An arginine just past a glycine-rich loop stood out at this site on the DUF4296 domain-containing protein from Chitinophagaceae, with the heavy-chain loops of an antibody Fv gathered around it. All structures and binding effects here were computed, so they are plausible estimates rather than measurements.

Target: MKRILYIMMMTLGLAFSATAQDGGPGGRMRQRMQEYLQTRLHLSDSEAERFTPVFINYFNELRQVNQQYRGDRLILQQKIVDLRLRYRDQFRPIMGEKRSNDIFVYEHDFVDQVKRIREERLQNRPNYDRPGKRF

Starting Fv: VH: EVQLVQSGAEVKKPGASVKVSCKASGYTFTEYDMHWVRQAPGQGLEWIGYINPGNGGTTYRRKFQGRVTMTADTSTSTVYMELSSLRSEDTAVYYCARPSYEDDDGGFDYWGQGTLVTVSS VL: DVQVTQSPSSLSASVGDRVTITCRSSQSDFLFIPLIRLSWYLHKPGKAPQLLIYEASSRASGVPDRFSGSGSGTDFTLTISSLQPEDFATYYCQQTLFDLSTFGQGTKVEIK

Co-folded model of the target and the binder:
């Protein structure tokens, strides 16, 4: 887990310099989503290397689709399905038929994980009264 | 004791570039993203983007893509934001800001003092 | 860009008044709504913004109890239960979806 995270971060650094446009390689949310998917899919190091540039493009397009179609729920859902079908075709030669479908189930599971992390923080948030901080 | 200390005010001509620095202290620099936010006179707050100092990854608001470059120097715990092809509407106070949590959750709990950038003929 | 609309754009109020400010995201995708994060800030001229509320409803350190946040999904509210003289300022919500952040246009709270 931790070693896989560091390898991804180093690969991201290289991709950052070559491909950064709108959104670039992204921050910790994209990194967390990618790490989660790679773990759940059991990607080898070779598969993860091939997956990384495709996933960065997918994440960027997913953000753009959400921004562009945010005011129309049905069109947004249609565009997300179209996006997922296009990227399933790109994932399939990397990881095979089953895993290229499973990605989107694990994407949903990732959203649930983020929700659980936030709920845990709210339950365990320490009460801070920081010296020197004024309202 | 988290502190974000920014470089001083700048006066620039249209078409020039400006590079604002933000020196961080009081926390592990590479564990938190650094965001930039500006406010033009009479306007609201405007998010520009962020850099992950741990890996150099950036994300910029589309409006600034192609004109903004953020870099980080881990040896000095300093983030830089460079804005090029300056226009008069880029006149603003520029702030660096850090999120409350390492995963970019929690809002921006710490802010630099702001750097006034004035673009005038 | 995710658009974020605050309402009202400005208001006049007296000390002791209850003030309610709303923040609405135009985001409609139910799959990613749990990834939306919302914060509220107070901003006075010449000062950096100050975080009031994070994660929709959690008060930042040192923020008085009169400030409360509520809401989920795309609709969020900041409430000041009894306005104090130091509360006359401009208030901003900030929404983040994935790693992209957007501030609302601001709500100026002025003395009546």
């Amino acid at each position: 887990m931790k070693r896989i995270l560091y390898i991804m971060m180093m690969t991201l650094g290289l991709a950052f310099s070559a491909t950064a446009q709108d959104g670039g390689p992204g921050g910790r949310m994209r990194q967390r989503m990618q790490e989660y998917l790679q773990t759940r899919l059991h990607l080898s190091d070779s598969e993860a290397e091939r997956f990384t540039p495709v996933f960065i493009n997918y994440f960027n397009e997913l953000r753009q689709v959400n921004q562009q179609y945010r005011g129309d729920r049905l069109i947004l859902q249609q565009k997300i399905v179209d996006l997922r079908l296009r990227y399933r075709d790109q994932f399939r030669p990397i990881m095979g038929e089953k895993r290229s479908n499973d990605i989107f189930v694990y994407e949903h599971d990732f959203v649930d994980q983020v929700k659980r992390i936030r709920e845990e923080r709210l339950q365990n948030r320490p009460n801070y009264d920081r010296p020197g901080k004024r309202f | 004791e988290v502190q974000l200390v920014q470089s001083g005010a700048e006066v620039k001509k249209p078409g020039a570039s400006v590079k604002v620095s933000c020196k961080a202290s009081g926390y592990t620099f590479t564990e938190y993203d650094m965001h930039w936010v500006r406010q033009a006179p009479g306007q609201g707050l405007e998010w520009i983007g962020y850099i992950n100092p741990g890996n150099g990854g950036t994300t910029y608001r589309r409006k600034f893509q192609g004109r903004v470059t953020m870099t980080a120097d881990t040896s000095t715990s300093t983030v830089y934001m460079e804005l090029s092809s300056l226009r008069s509407e880029d006149t603003a106070v520029y702030y660096c800001a850090r999120p409350s949590y390492e995963d970019d959750d929690g809002g921006f709990d710490y802010w630099g003092q702001g750097t006034l950038v004035t673009v005038s003929s | 860009d995710v658009q974020v609309t605050q309402s009202p754009s400005s208001l006049s109020a007296s000390v002791g008044d209850r003030v309610t400010i709303t923040c609405r995201s135009s985001q409609s995708d139910f799959l990613f709504i749990p990834l939306i994060r919302l914060s509220w800030y107070l901003h006075k001229p010449g000062k950096a913004p100050q975080l009031l509320i994070y994660e929709a409803s959690s008060r930042a350190s040192g923020v008085p109890d009169r400030f409360s946040g509520s809401g989920s999904g795309t609709d969020f509210t900041l409430t000041i239960s009894s306005l104090q003289p130091e509360d006359f300022a401009t208030y901003y919500c900030q929404q983040t979806l994935f790693d992209l952040s957007t501030f609302g246009q601001g709500t100026k709270v002025e003395i009546k």

Binder residues are marked HC (heavy chain) or LC (light chain), unmarked residues are the target's, and numbering is sequential along each chain. That arginine, R28, initially paired with HC D33, while the light chain lay against the target's helices.

In trial 1, LC S28→T/LC L31→N/LC E55→D was predicted to be about neutral for binding. LC T28 hydrogen-bonded to N66 instead of R70, LC N31 remained peripheral, and LC D55 moved a salt bridge from R121 to R118. These exchanges may have balanced, and the starting design remained the current lead.

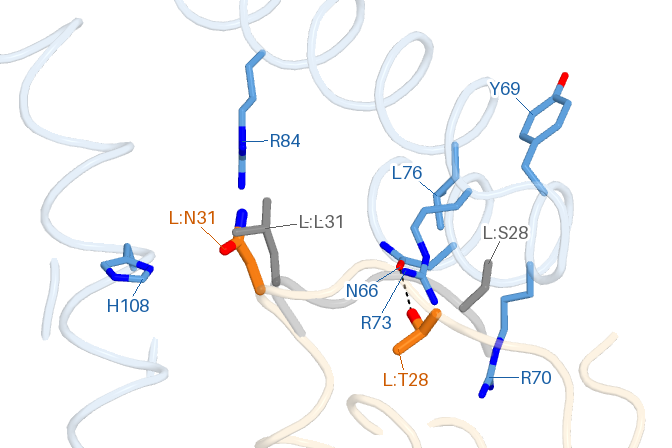
LC S28→T/LC L31→N near N66, R70 and H108, with old side chains gray, new ones orange and target residues blue. Only one of the repeated predictions is pictured each time, with dashes for its possible hydrogen bonds; the text counts only contacts that most of the models share.

Trial 2 altered CDR-L1 by LC D29→N/LC L35→K, and the predicted grip loosened greatly. No reliable pose emerged. LC D29 had only grazed N66, but LC L35 had rested against V111 and V114, a hydrophobic surface probably ill suited to lysine.

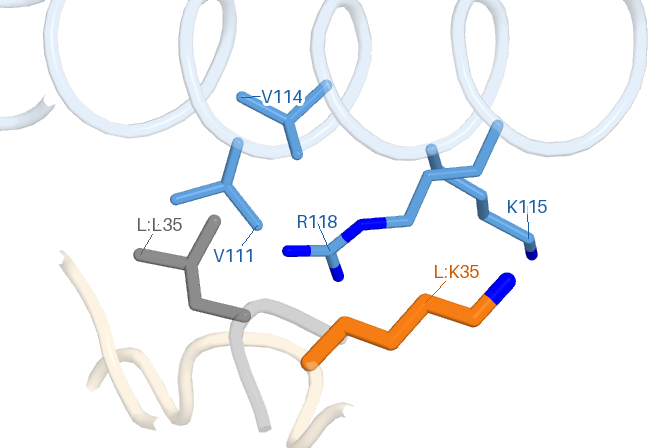
LC L35→K laid onto the earlier pose, beside V111 and V114.

With HC Y50→D/HC G54→K present in trial 3, the modelled hold tightened, and this became the current lead. HC Y50's contact with G27 vanished, and neither new CDR-H2 residue touched the target steadily. The benefit may have been indirect, since the shifted pose joined the backbones of HC T58 and G26 and brought LC L35 against M29.

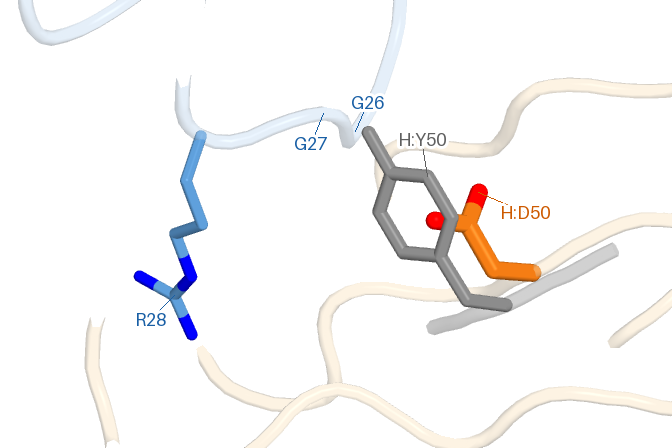
HC Y50→D beside G26, G27 and R28.

In trial 4, LC R37→W/LC E55→F was computed to be highly unfavorable. Tryptophan removed a like-charge pairing with R118, while phenylalanine replaced the R121 salt bridge with packing against R121 and L122. Losing that bridge, along with CDR-L1 hydrogen bonds to R70, perhaps outweighed any relief.

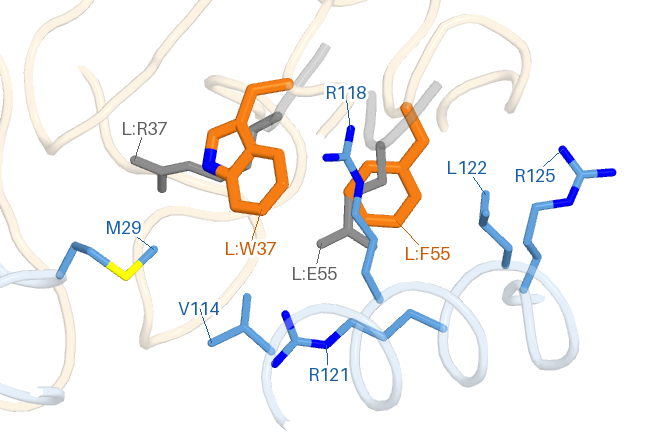
LC R37→W/LC E55→F near R118, R121 and L122.

Trial 5 introduced HC T59→S/LC F30→W/LC D99→F, leaving the expected grip far looser and the pose uncertain. HC T59 had bonded to G26, and LC F30 had leaned on R73. In CDR-L3, LC D99 had hydrogen-bonded to the backbone of M29 and R30, which a phenyl ring cannot do.

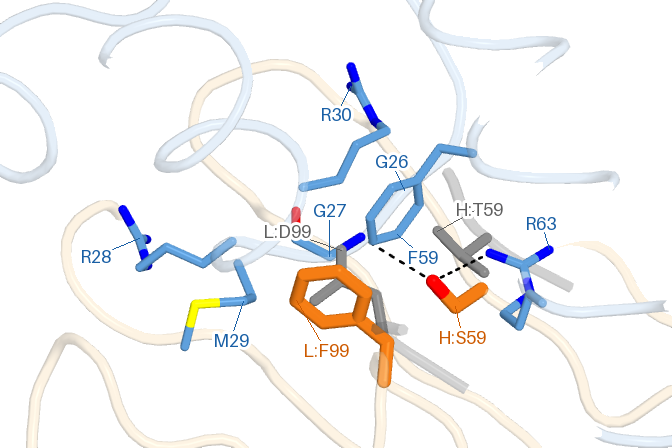
HC T59→S/LC D99→F near G26, M29 and R30.

Given HC N52→D/LC F32→K in trial 6, the predicted hold weakened sharply. The binder adopted a different pose, with HC D52 reaching M1 instead of G26. LC F32's packing against L62, E107 and V111 disappeared, suggesting that lysine could not replace a ring there.

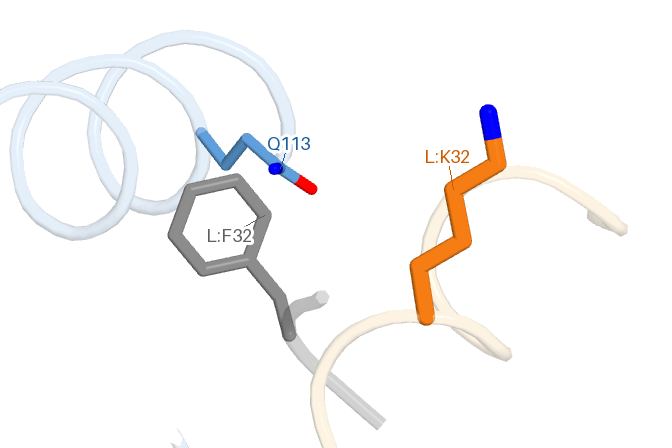
LC F32→K near Q113, with the old binder laid onto the new pose.

In trial 7, LC L31→I/LC L100→T was strongly unfavorable for modelled binding. LC I31 stayed marginal, whereas the shorter LC T100 gave up most of leucine's packing against R63 and Q67. That loss may have contributed, as may the broken bridge between HC D105 and R118.

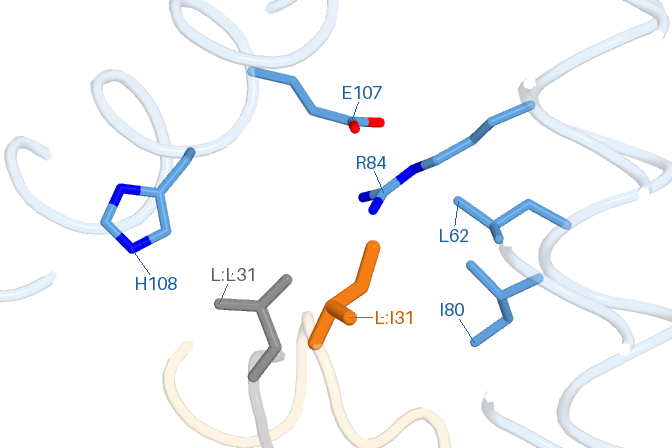
LC L31→I near R84, E107 and H108.

Trial 8 changed the binder by HC Y101→F/LC Y54→V/LC F98→I, and its computed grip loosened. HC F101 gained packing against R121 and R125, but the framework valine lost tyrosine's hydrogen bond to R125. LC I98 kept F59 and reached M29 while leaving L62 and N66, apparently covering that helix less well.

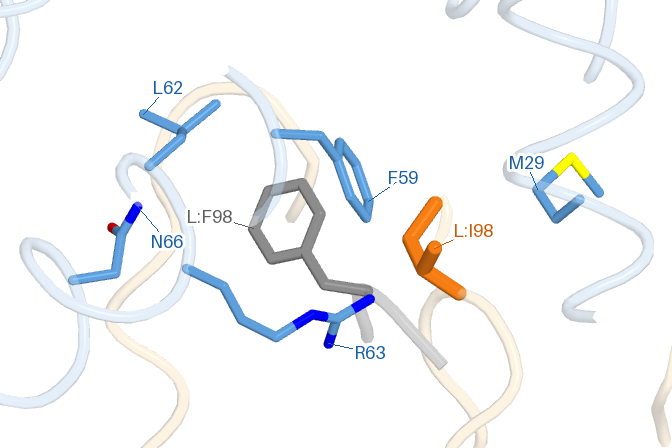
LC F98→I among M29, F59, L62 and N66.

Once HC D33→Y/LC F30→Y/LC S61→Y was in place in trial 9, the expected hold was much weaker. HC Y33 still touched R28 but could not form a salt bridge, a role HC D50 took up. LC Y30 met Q77 instead of R73, and LC Y61 gained contacts from N127 to D129, seemingly too little to compensate.

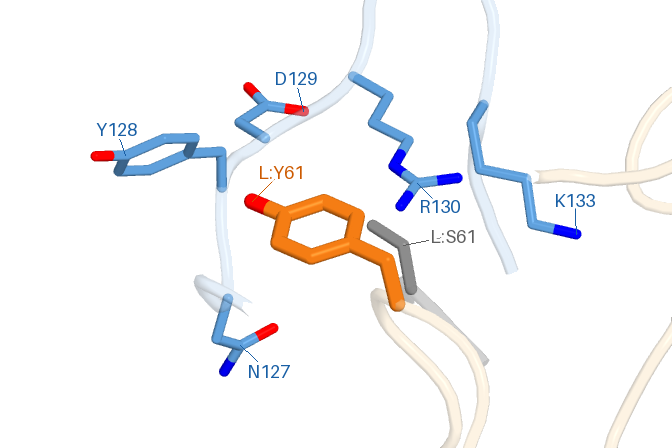
LC S61→Y near N127, Y128 and D129, with the old binder laid onto the new pose.

In trial 10, HC D104→N/LC F98→Y was predicted to be very unfavorable and gave no dependable pose. HC D104 had lain against R28, and LC F98 against F59, L62, R63 and N66. Either the lost charge or a poorly accommodated hydroxyl could have been responsible.

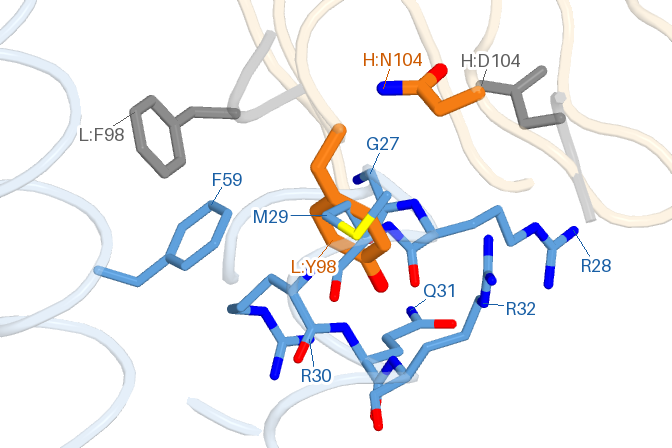
HC D104→N/LC F98→Y laid onto the earlier pose, near R28, M29 and F59.

Trial 11 brought HC D103→S/LC S57→R, and the modelled grip slackened severely, with no trustworthy pose. Serine could not keep the CDR-H3 salt bridge to R121. LC S57 had merely brushed L122, but its replacement added positive charge near an arginine-rich helix, possibly causing repulsion.

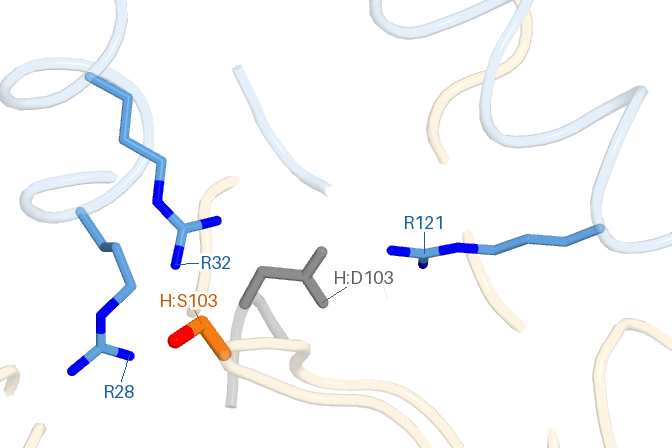
HC D103→S with R28, R32 and R121.

With HC D50→Y/HC K54→E/LC F32→Y in trial 12, the predicted hold tightened, making this the current lead. The restored HC Y50 regained the G27 backbone, while HC E54, unlike the lysine, paired with R28 and bonded to Q31. LC Y32 kept phenylalanine's packing, added I80, and hydrogen-bonded to R84 and E107. Each substitution looked chemically suitable, but none was tested alone.

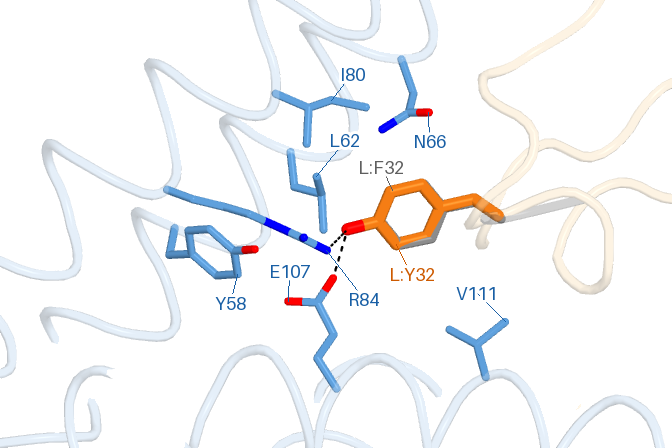
LC F32→Y among L62, I80, R84, E107 and V111.

In trial 13, LC S28→A/LC F30→M was unfavorable for computed binding. Alanine lacked the hydroxyl that had bonded to N66, and methionine, like the ring before it, only skimmed the target. The missing hydrogen bond seemed the likelier cause.

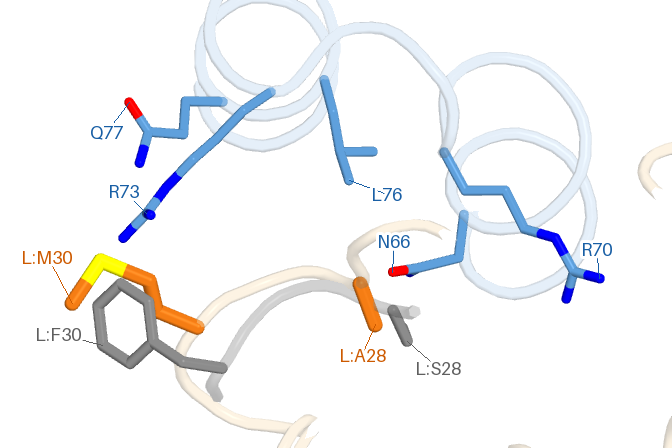
LC S28→A/LC F30→M near N66, R73 and Q77.

Trial 14 modified the binder with HC E102→P/LC Y32→K, and its expected grip fell steeply in a different pose. Proline removed a salt bridge to R32, and lysine retained none of tyrosine's contacts. As in trial 6, this suggested a need for an aromatic at LC 32.

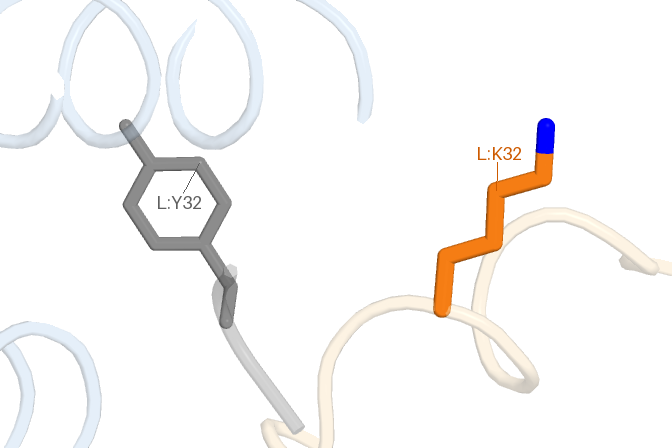
LC Y32→K, with the old binder laid onto the new pose.

When HC T59→N/HC Y110→E was present in trial 15, the modelled hold loosened greatly. HC N59 kept the bond to R63 but left G23, and HC E110 traded a hydrogen bond with R130 for a salt bridge with K133. These modest exchanges did not explain so large a drop.

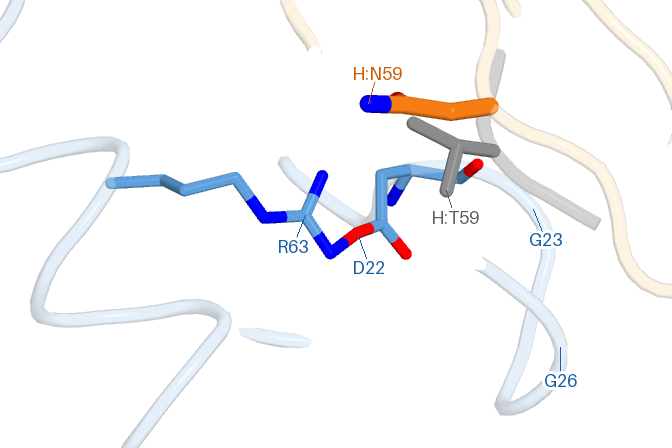
HC T59→N near G23, G26 and R63.

In trial 16, LC F30→N/LC S58→G was predicted to be favorable and was kept. LC N30 settled against L76, where phenylalanine had only grazed Q77, and LC G58 remained at the rim. New contacts of HC N52 with G26 and HC N55 with P25 may also have helped.

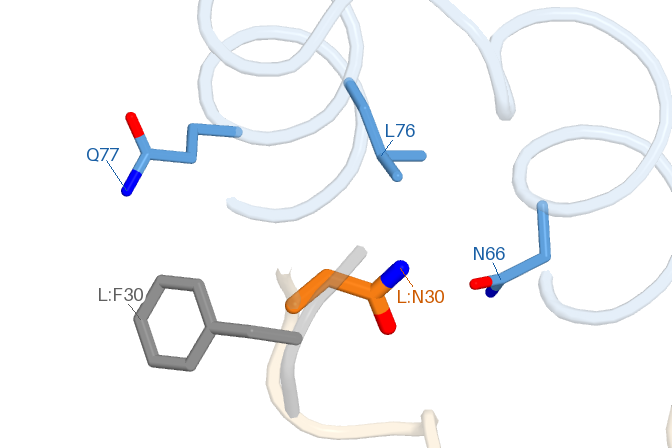
LC F30→N near N66, L76 and Q77.

That variant was the best overall, with far stronger predicted binding than the start, from which it differed by HC G54→E/LC F30→N/LC F32→Y/LC S58→G.

Best design: VH: EVQLVQSGAEVKKPGASVKVSCKASGYTFTEYDMHWVRQAPGQGLEWIGYINPENGGTTYRRKFQGRVTMTADTSTSTVYMELSSLRSEDTAVYYCARPSYEDDDGGFDYWGQGTLVTVSS VL: DVQVTQSPSSLSASVGDRVTITCRSSQSDNLYIPLIRLSWYLHKPGKAPQLLIYEASGRASGVPDRFSGSGSGTDFTLTISSLQPEDFATYYCQQTLFDLSTFGQGTKVEIK

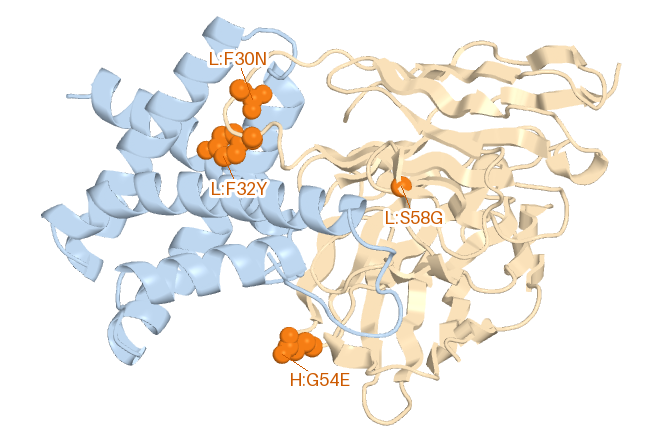
The whole final complex, target pale blue and binder pale orange, with side chains that differ from the start as orange spheres.

Because substitutions always came in groups, preferences at single positions remained inferences. The predictions favored a hydrophobic light-chain center: tyrosine at LC 32 to cover L62 and V111 while bonding to R84 and E107, leucine at LC 35 against V111 and V114, phenylalanine at LC 98 against F59 and L62, and leucine at LC 100 along R63. Around it, they favored acids at HC 33, HC 54, HC 103, LC 55 and LC 99 facing the target's arginines, and small polar residues at LC 28 and LC 30. They argued against lysine at LC 32 or LC 35, isoleucine or tyrosine at LC 98, and replacing salt-bridging acids with uncharged side chains, even when a new ring added packing.